# Fitting an antibody to the NlpC/P60 domain of Listeria p60

How does an antibody grip a surface that mixes exposed backbone with aromatic rings and a charged side chain? Backbone needs well-aimed hydrogen bonds, rings offer nonpolar contact, and charge is costly to bury. This is the problem posed by a site on the NlpC/P60 domain of the probable endopeptidase p60 from Listeria grayi.

The target sequence: SASFSALYAEAKKHLGKPYTWGARGPSTFDCSGFTSYVFNQVGLSLSGNSATQYANSTKISESQAQPGDLVFFNYGSGIAHVGIYIGGGQMIDAQDNGVSIDNIHGNGWGQYLVGFGRV

The starting antibody Fv: VH: QVQLVQSGAEVKKPGASVKVSCKASGYTFTDHPIHWVRQAPGQGLEWIGYIIPEYDYTYYNQKFKNRVTMTRDTSTSTAYMELSRLRSEDTAVYYCARLNFDKSTKTHALDIWGQGTTLTVSS VL: DIQMTQSPSSLSASVGDRVTITCKASQSVIKNGYNLLNWYQQKPGKAPKLLIYAASTLQSGVPSRFSGSGSGTDFTLTISPVQAEDFATYYCQQNYEHPYTFGAGTKLELK

Predicted starting complex, target first:
């Protein structure tokens, strides 16, 4: 199946859209609103904030992570950020500068990375 | 009160392995990552990697070519670092350090360090 | 990898002096307006001790004679006035990207 291909095509439609805390799309997003919206648009169920998405996902080791898995970050007070892993150490996510593609181990993200989850 | 106490000095031959322990006290062990940093004699600090005890997530500096494994035991509040296939270049003091988060800046730093464990690798 | 270049590698000072130590990152270390740059002090035979995080924020319990400044790639640690207990090696460190890296250190010696 081409389920990641469809997921990523949907995610890319939103590149550059603004970040708004609490937003669930399609005009603006927060981090978990973006992942939820994109998954739901391709017929996959995903709901809740980033912490709930982590709690409800199957935990995947980084070595086994595949494009389409969720990647999670903790700024120090619990899970606070989530993106869609796209392989090659990159994610697509909604963050302060909008929806963008980011390096999960660089660009300041690596210090917060705590794991991966499969929906 | 907050402290990290490391296991004692080790002397090893090339090709062997070493496992260093780092016992945390005075804080909730699972709230903080533990980093490992080494310092060869007369040299600066070199970052090895870290473990996040809550999530059992690890990340290693690729320089160690899959020779390092970090684990933890949450029931004893202890982190471990194992380094295998030892070389004379691995002779160093090995530190564990707690990563602390500052909410106001949303940044991290290594705020509490263990006393260090001296490893000597020689024939 | 981000290279952290400290200068000078060593310097001598008298108690009462003002000392500056520089640290240059090979690329910017800013994330969401915050500099991911820390300073540590290490005395001989001892573990490093955190002095400053986020480039300019003083760690609890560290005397106000220590200060940090700079942004992006260029950072400075200032000690003014230098005290007898400040003779040590100072390291900058970035945690912007893996692997985290330290500068080579600056040794402050009593003149």
């Amino acid at each position: 199946s081409a389920s990641f291909s469809a997921l990523y095509a949907e995610a890319k439609k939103h590149l550059g859209k603004p970040y708004t805390w609490g937003a669930r799309g399609p005009s603006t997003f927060d981090c978990s609103g973006f992942t939820s919206y994109v998954f739901n648009q391709v017929g996959l169920s995903l709901s809740g904030n980033s912490a709930t998405q982590y709690a409800n996902s199957t935990k995947i080791s980084e070595s086994q992570a595949q494009p389409g898995d969720l990647v999670f970050f903790n700024y120090g007070s619990g899970i606070a950020h989530v993106g869609i892993y796209i392989g090659g150490g990159q994610m697509i996510d909604a963050q302060d500068n909008g929806v963008s593609i980011d390096n999960i181990h660089g660009n300041g993200w690596g210090q917060y990375l705590v794991g991966f989850g499969r929906v | 009160q907050v402290q990290l106490v490391q296991s004692g000095a080790e002397v090893k031959k090339p090709g062997a392995s070493v496992k260093v322990s780092c016992k945390a006290s005075g804080y909730t062990f699972t709230d903080h990552p533990i980093h490992w940093v080494r310092q060869a004699p007369g040299q600066g600090l070199e970052w090895i990697g870290y473990i996040i005890p809550e999530y059992d997530y690890t990340y290693y500096n690729q320089k160690f070519k899959n020779r390092v494994t970090m684990t933890r035991d949450t029931s004893t509040s202890t982190a471990y670092m194992e380094l295998s296939r030892l070389r004379s270049e691995d002779t160093a003091v090995y530190y564990c350090a707690r990563l602390n988060f500052d909410k106001s800046t949303k940044t991290h730093a290594l705020d509490i360090w263990g006393q260090g464990t001296t490893l000597t690798v020689s024939s | 990898d981000i290279q952290m270049t400290q200068s000078p590698s060593s310097l001598s000072a008298s108690v009462g002096d003002r000392v500056t130590i520089t640290c240059k990152a090979s690329q910017s270390v800013i994330k969401n307006g915050y500099n991911l740059l820390n300073w540590y002090q290490q005395k001989p035979g001892k573990a490093p001790k955190l002095l400053i995080y986020a480039a300019s924020t003083l760690q609890s319990g560290v005397p106000s004679r220590f200060s940090g400044s700079g942004s992006g790639t260029d950072f400075t640690l200032t000690i003014s006035p230098v005290q007898a207990e400040d003779f040590a090696t100072y390291y900058c460190q970035q945690n912007y990207e893996h692997p985290y890296t330290f500068g080579a250190g600056t040794k402050l010696e009593l003149k």

All structures and binding effects here are computed and would need confirming by experiment. Numbering is sequential along each chain. Antibody residues are marked VH or VL, and unmarked residues belong to the target. Each design is made from, and compared with, the best so far, called the incumbent.

## 1. VH 101 and VL 98

Problem: What do F to I at VH position 101 and H to L at VL position 98 do?

Solution: They are predicted to impair binding. VH F101 lies against target Y75 and G76, while VL H98 hydrogen-bonds to H105 and the G110 backbone. Leucine's side chain cannot form such bonds, but the new complex is too uncertain to assign blame.

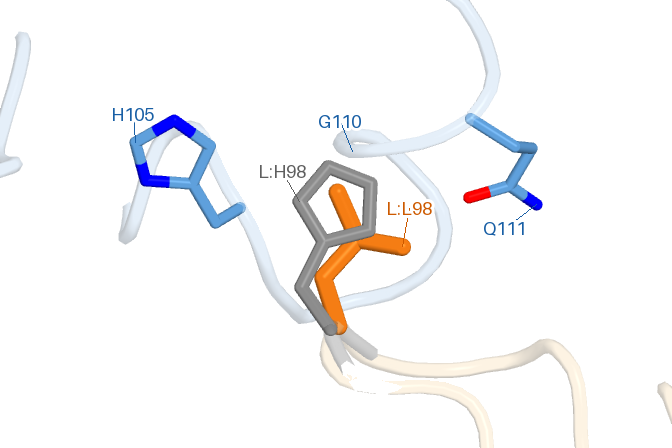
H to L at VL position 98 near H105, G110 and Q111, with the old side chain gray, the new orange and target residues blue. Only one of the repeated predictions is pictured each time, with dashes for its possible hydrogen bonds; the text goes by what most predictions agree on, which may be fewer bonds.

## 2. VH 55 and 57

Problem: What about Y to N at VH position 55 with Y to F at VH position 57?

Solution: The pair is predicted to bind better and becomes the incumbent. VH N55 trades tyrosine's packing and its bond to N74 for hydrogen bonds to Y54 and the V114 backbone. VH F57, lacking a hydroxyl, rests against E62 instead of bonding to it and adds contact with F116. Either edit could be responsible.

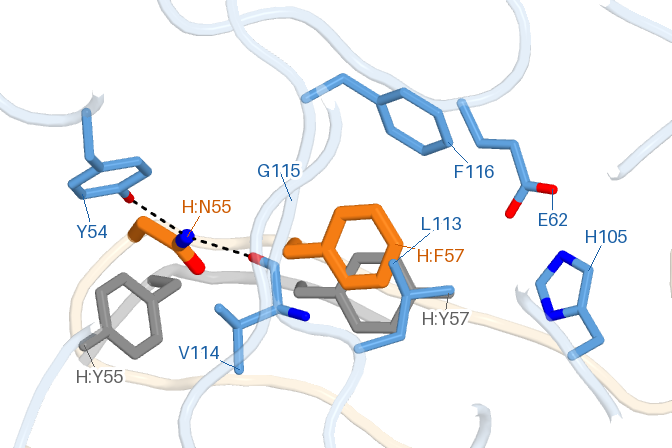
Y to N at VH position 55 and Y to F at VH position 57, near Y54, E62 and V114.

## 3. VH 57

Problem: Does F to Y at VH position 57 matter alone?

Solution: It is predicted to bind far worse. VH F57 covers E62 and L113 through F116, and the tyrosine version cannot be placed reliably. The contacts do not explain why, since tyrosine fits in the starting design.

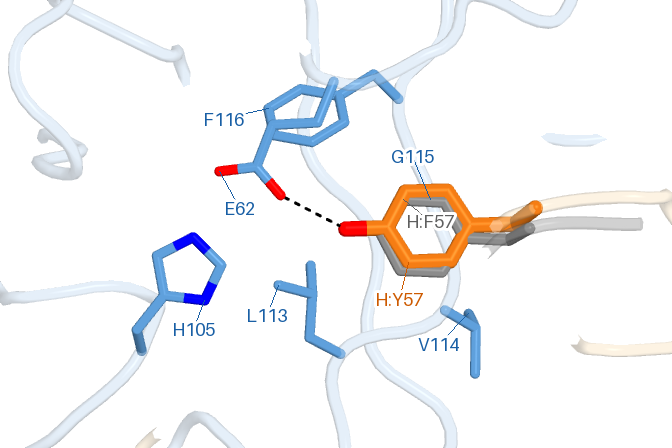
F to Y at VH position 57, near E62 and F116.

## 4. VL 97 and 98

Problem: How does E to S at VL position 97 fare with H to F at VL position 98?

Solution: Predicted binding is far worse, with no dependable pose. VL E97 touches G106, beside the bonds made by VL H98. Losing histidine's ring nitrogens may matter, though neither edit is isolated.

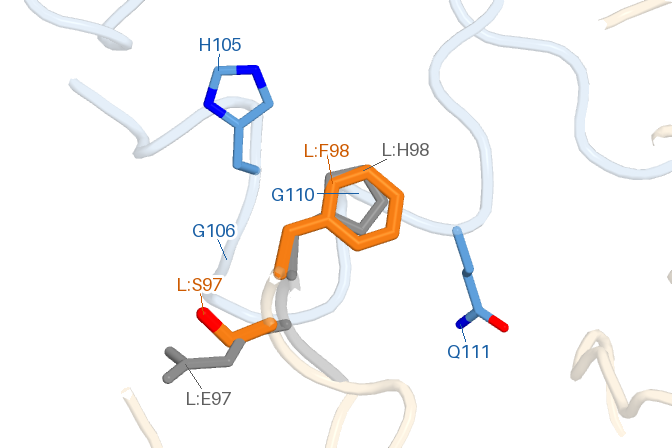
E to S at VL position 97 and H to F at VL position 98, near H105 and G106.

## 5. VH 57 and 108

Problem: What follows from F to E at VH position 57 and H to S at VH position 108?

Solution: They are predicted to impair binding greatly, leaving the geometry unresolved. The rings contacting L113 through F116 and Y112 both disappear, and the new glutamate may repel target E62.

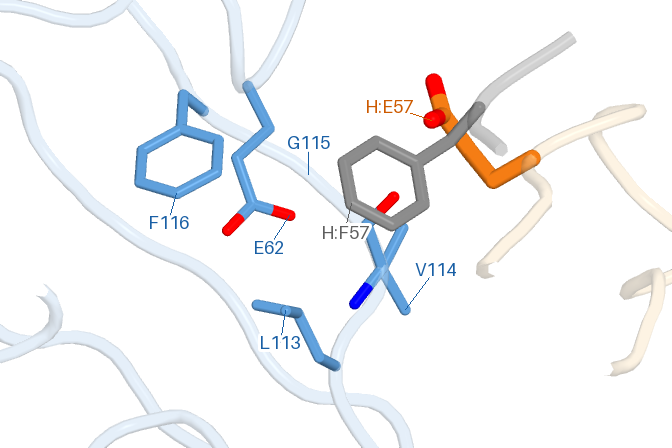
F to E at VH position 57, near E62 and V114.

## 6. VH 57 and 101

Problem: What if F to Y at VH position 57 accompanies F to I at VH position 101?

Solution: Predicted binding is about the same, so the incumbent stays. VH Y57 hydrogen-bonds to E62, and VH I101 still contacts Y75 and G76. Why tyrosine is tolerated here but not in design 3 is unclear.

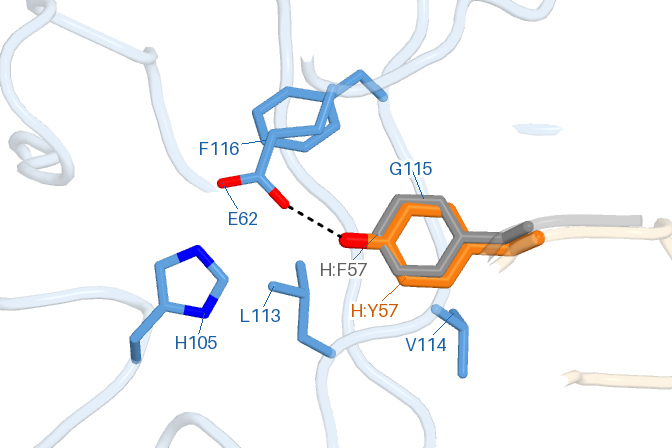
F to Y at VH position 57, near E62 and L113.

## 7. VH 108 and VL 31

Problem: How do H to L at VH position 108 and K to S at VL position 31 compare?

Solution: The design is predicted to bind far worse, and its placement is uncertain. VH H108 touches Y112, while VL K31 lies along G108, W109 and Y112. Serine may be too short to replace lysine there.

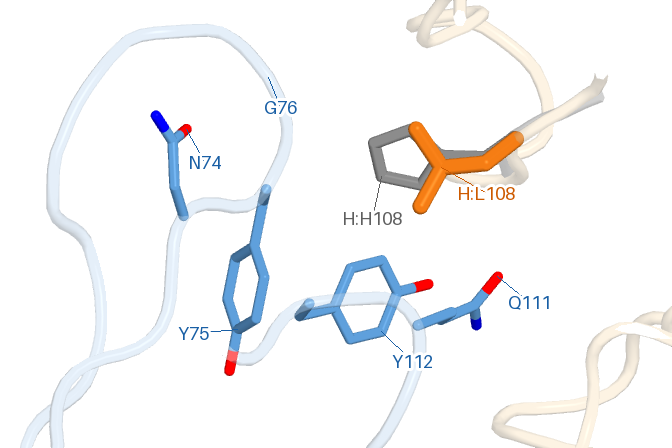
H to L at VH position 108, near Q111 and Y112.

## 8. VH 101 and VL 98

Problem: What about F to Y at VH position 101 with H to R at VL position 98?

Solution: Modelled binding falls sharply, and no trustworthy pose emerges. A hydroxyl joins the ring that meets Y75 and G76, and long, charged arginine may not reproduce histidine's bonds to H105 and G110.

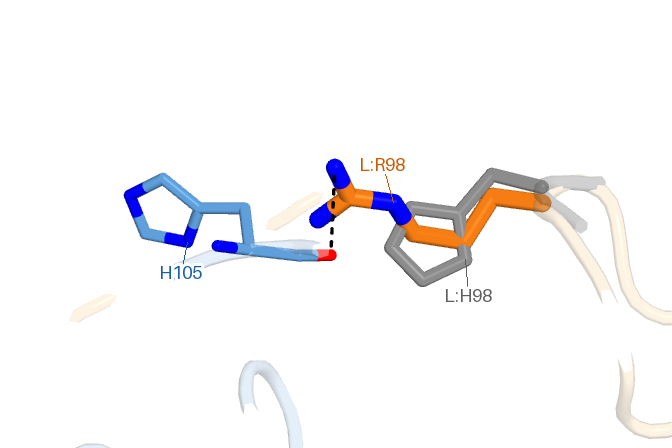
H to R at VL position 98, with H105 drawn and the old binder overlaid on the new pose.

## 9. VH 101 and 108

Problem: What happens with F to L at VH position 101 and H to N at VH position 108?

Solution: They are predicted to impair binding severely. The rings meeting Y75, G76 and Y112 go together, perhaps leaving this VH loop poorly supported, although the new contacts cannot be read reliably.

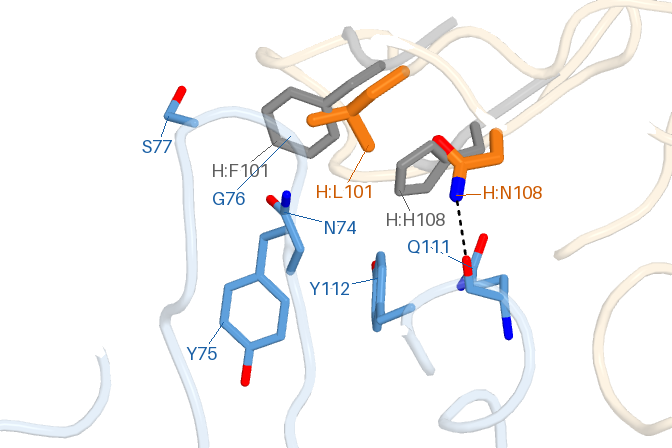
F to L at VH position 101 and H to N at VH position 108, near Y75 and Y112.

## 10. VL 95 and 98

Problem: How does N to H at VL position 95 combine with H to L at VL position 98?

Solution: The pair is predicted to bind far worse, without a settled pose. VL N95 only grazes Q111, so losing the VL H98 bonds is the likelier cause, though added bulk at VL 95 could contribute.

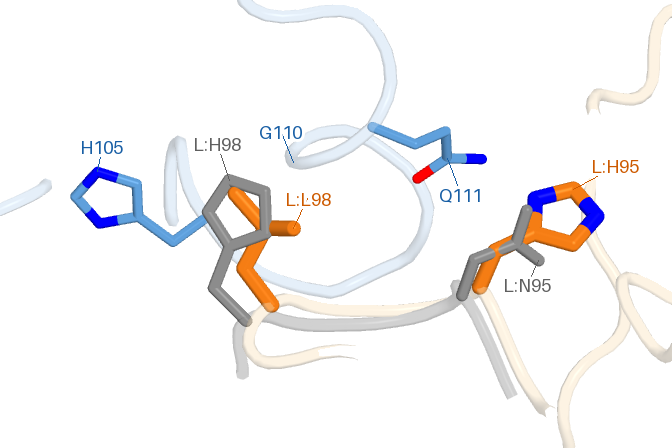
N to H at VL position 95 and H to L at VL position 98, near H105 and Q111.

## 11. VH 106

Problem: What does K to F at VH position 106 do?

Solution: It is predicted to bind slightly worse. The backbone hydrogen bond to Y112 survives and the ring adds packing against Y75 and Y112, so the contacts leave the dip unexplained.

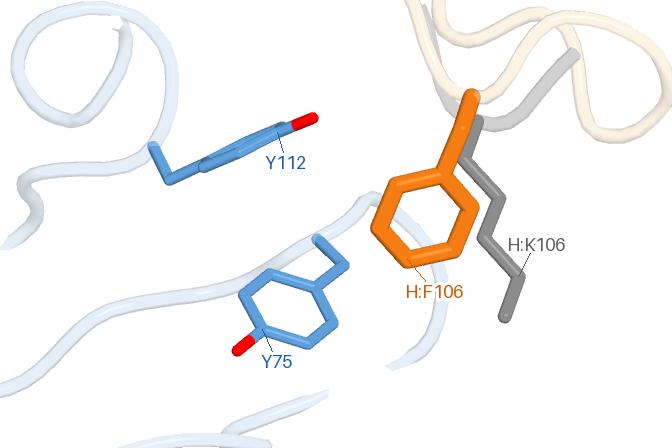
K to F at VH position 106, near Y75 and Y112.

## 12. VH 108

Problem: What does H to G at VH position 108 do?

Solution: It is predicted to bind far better and becomes the incumbent. Histidine's packing on Y112 gives way to a hydrogen bond from the glycine backbone to Q111, and VH F101 now reaches Q111 and Y112. Removing the side chain plausibly lets the loop settle closer. Serine, leucine and asparagine may not allow this, though each comes with a second edit.

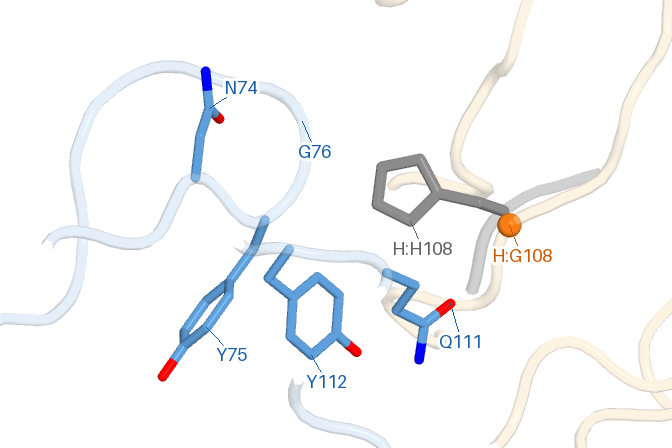
H to G at VH position 108, near Y75, Q111 and Y112.

## 13. VL 96

Problem: How does Y to S at VL position 96 fare?

Solution: It is predicted to impair binding greatly, and the complex becomes uncertain. VL Y96 lies against N107 and G108, pairing backbone to backbone with G108. Its ring may hold that pairing in place.

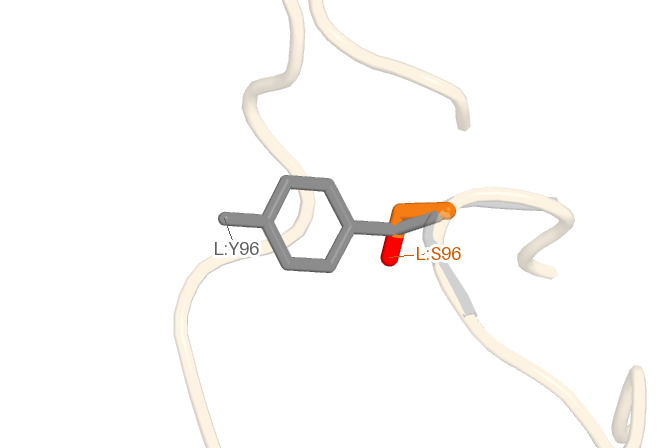
Y to S at VL position 96, with the old binder overlaid on the new pose.

## 14. VH 57 and 101

Problem: What do F to Y at VH position 57 and F to I at VH position 101 do alongside VH G108?

Solution: They are predicted to improve binding slightly, and both carry forward. VH Y57 bonds to E62 while still covering L113 through F116. VH I101 loses Q111 but keeps Y75, G76 and Y112. The same pair is neutral in design 6, suggesting that context matters.

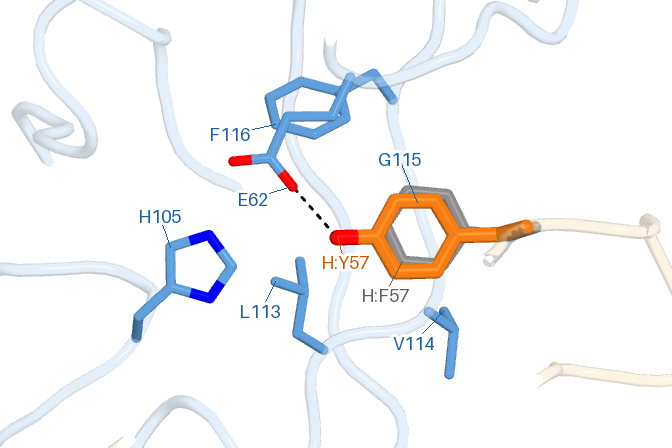
F to Y at VH position 57, near E62 and V114.

## 15. VH 101 and VL 96

Problem: What about I to H at VH position 101 with Y to Q at VL position 96?

Solution: Predicted binding is far worse, with no reliable placement. A polar ring replaces the nonpolar contact with Y75 and Y112, and the ring beside N107 is lost. Either could hurt.

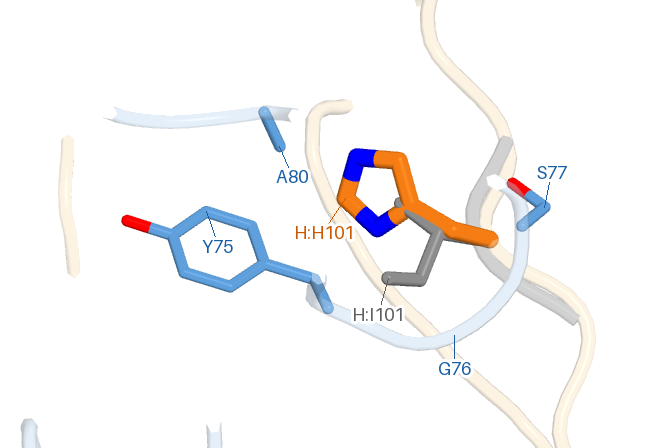
I to H at VH position 101, with Y75, G76 and S77 drawn and the old binder overlaid on the new pose.

## 16. VL 32

Problem: Does N to Y at VL position 32 matter?

Solution: Predicted binding is essentially unchanged, and the edit is not kept. Asparagine only brushes D96, whereas tyrosine rests on it and hydrogen-bonds to Q95. These contacts may merely repay the cost of displacing water.

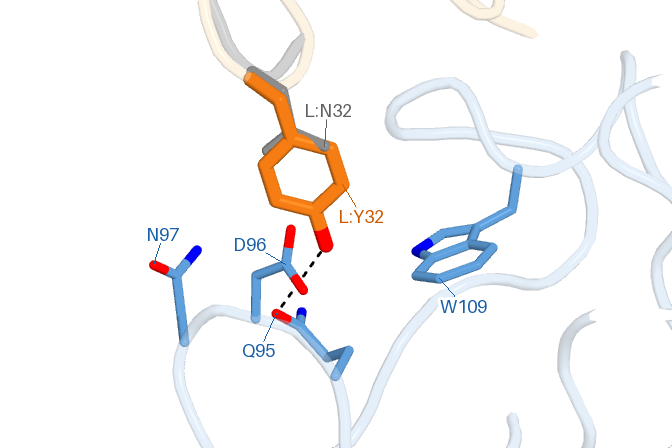
N to Y at VL position 32, near Q95 and D96.

## 17. VH 57 and VL 100

Problem: What follows from Y to F at VH position 57 and Y to H at VL position 100?

Solution: Predicted binding is probably worse. VH F57 gives up the E62 hydrogen bond, and VL H100 keeps neither tyrosine's packing on Q111 nor its bond to that residue's backbone, perhaps for lack of reach.

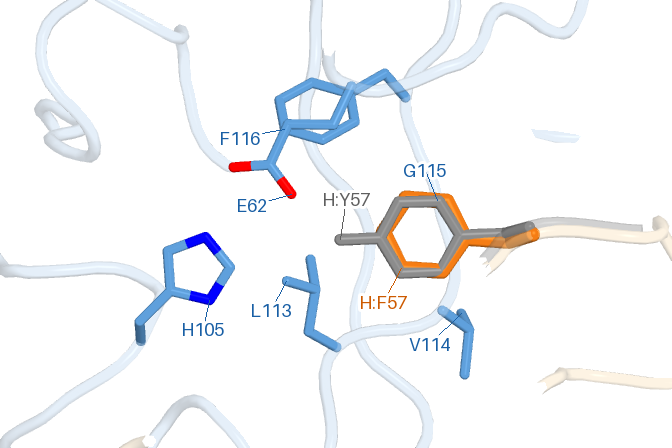
Y to F at VH position 57, near E62 and F116.

## 18. VH 106 and VL 96

Problem: How do K to V at VH position 106 and Y to H at VL position 96 fare?

Solution: They are predicted to bind about equally well, and the incumbent stays. VH V106 preserves the contacts with Y75 and Y112, and VL H96 those with N107 and G108. Another ring can apparently stand in for tyrosine.

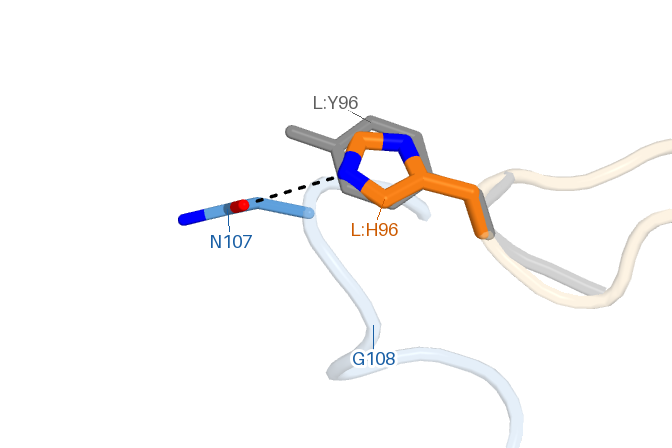
Y to H at VL position 96, near N107 and G108.

## 19. VH 106 and VL 31

Problem: What about K to W at VH position 106 with K to N at VL position 31?

Solution: The pair is predicted to bind far worse. Both positions keep their hydrogen bonds, but VH W106 stops packing against Y112, and VL N31 leaves G108 and W109 for N107. VL H98 also loses its bond to G110. Tryptophan's bulk or asparagine's short reach could be responsible.

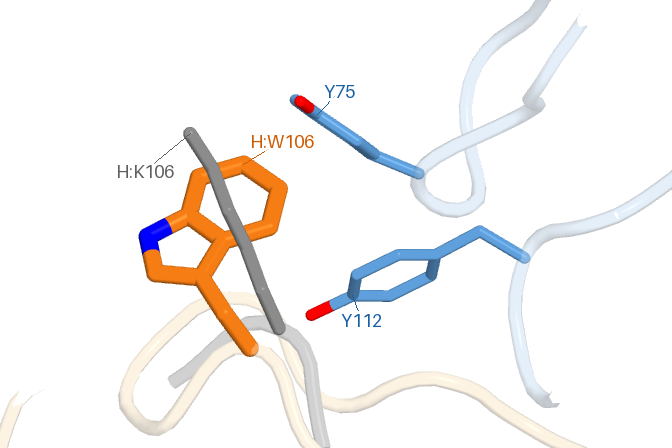
K to W at VH position 106, near Y75 and Y112.

## What this target wants

Design 14 is the best overall and is predicted to bind far better than the start, with a confidently modelled interface. Its net edits, all in VH, are Y to N at position 55, F to I at position 101 and H to G at position 108.

Its sequence: VH: QVQLVQSGAEVKKPGASVKVSCKASGYTFTDHPIHWVRQAPGQGLEWIGYIIPENDYTYYNQKFKNRVTMTRDTSTSTAYMELSRLRSEDTAVYYCARLNIDKSTKTGALDIWGQGTTLTVSS VL: DIQMTQSPSSLSASVGDRVTITCKASQSVIKNGYNLLNWYQQKPGKAPKLLIYAASTLQSGVPSRFSGSGSGTDFTLTISPVQAEDFATYYCQQNYEHPYTFGAGTKLELK

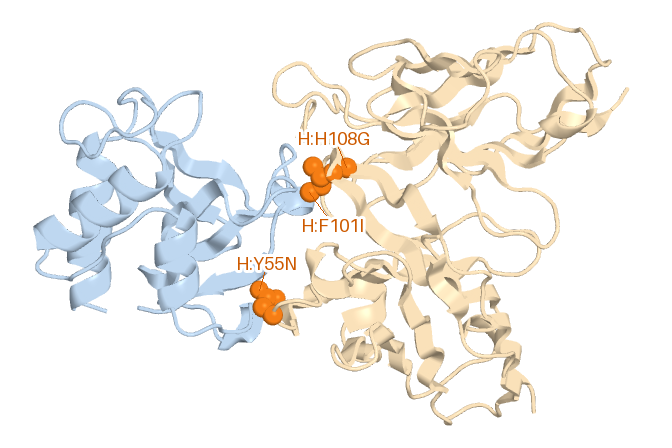
The whole final complex, with the target pale blue, the binder pale orange and side chains that differ from the start as orange spheres.

The predictions favor a close fit to the target stretch from H105 to F116. The clearest preference is glycine at VH 108, whose backbone bonds to Q111. They also favor an aromatic ring at VH 57 over L113 through F116, and nonpolar phenylalanine or isoleucine at VH 101 against Y75, with the best pairing dependent on context. Small, polar asparagine at VH 55 suits Y54 and the V114 backbone, though its contribution is not isolated.

In VL, the predictions favor a ring at position 96, either tyrosine or histidine. Paired edits also suggest keeping hydrogen-bonding VL H98, long VL K31 and, less certainly, VL Y100. They argue against serine at VL 96 and, more tentatively, against an acid facing E62 or a bulky ring at VH 106. Extra contacts alone do not ensure better predicted binding.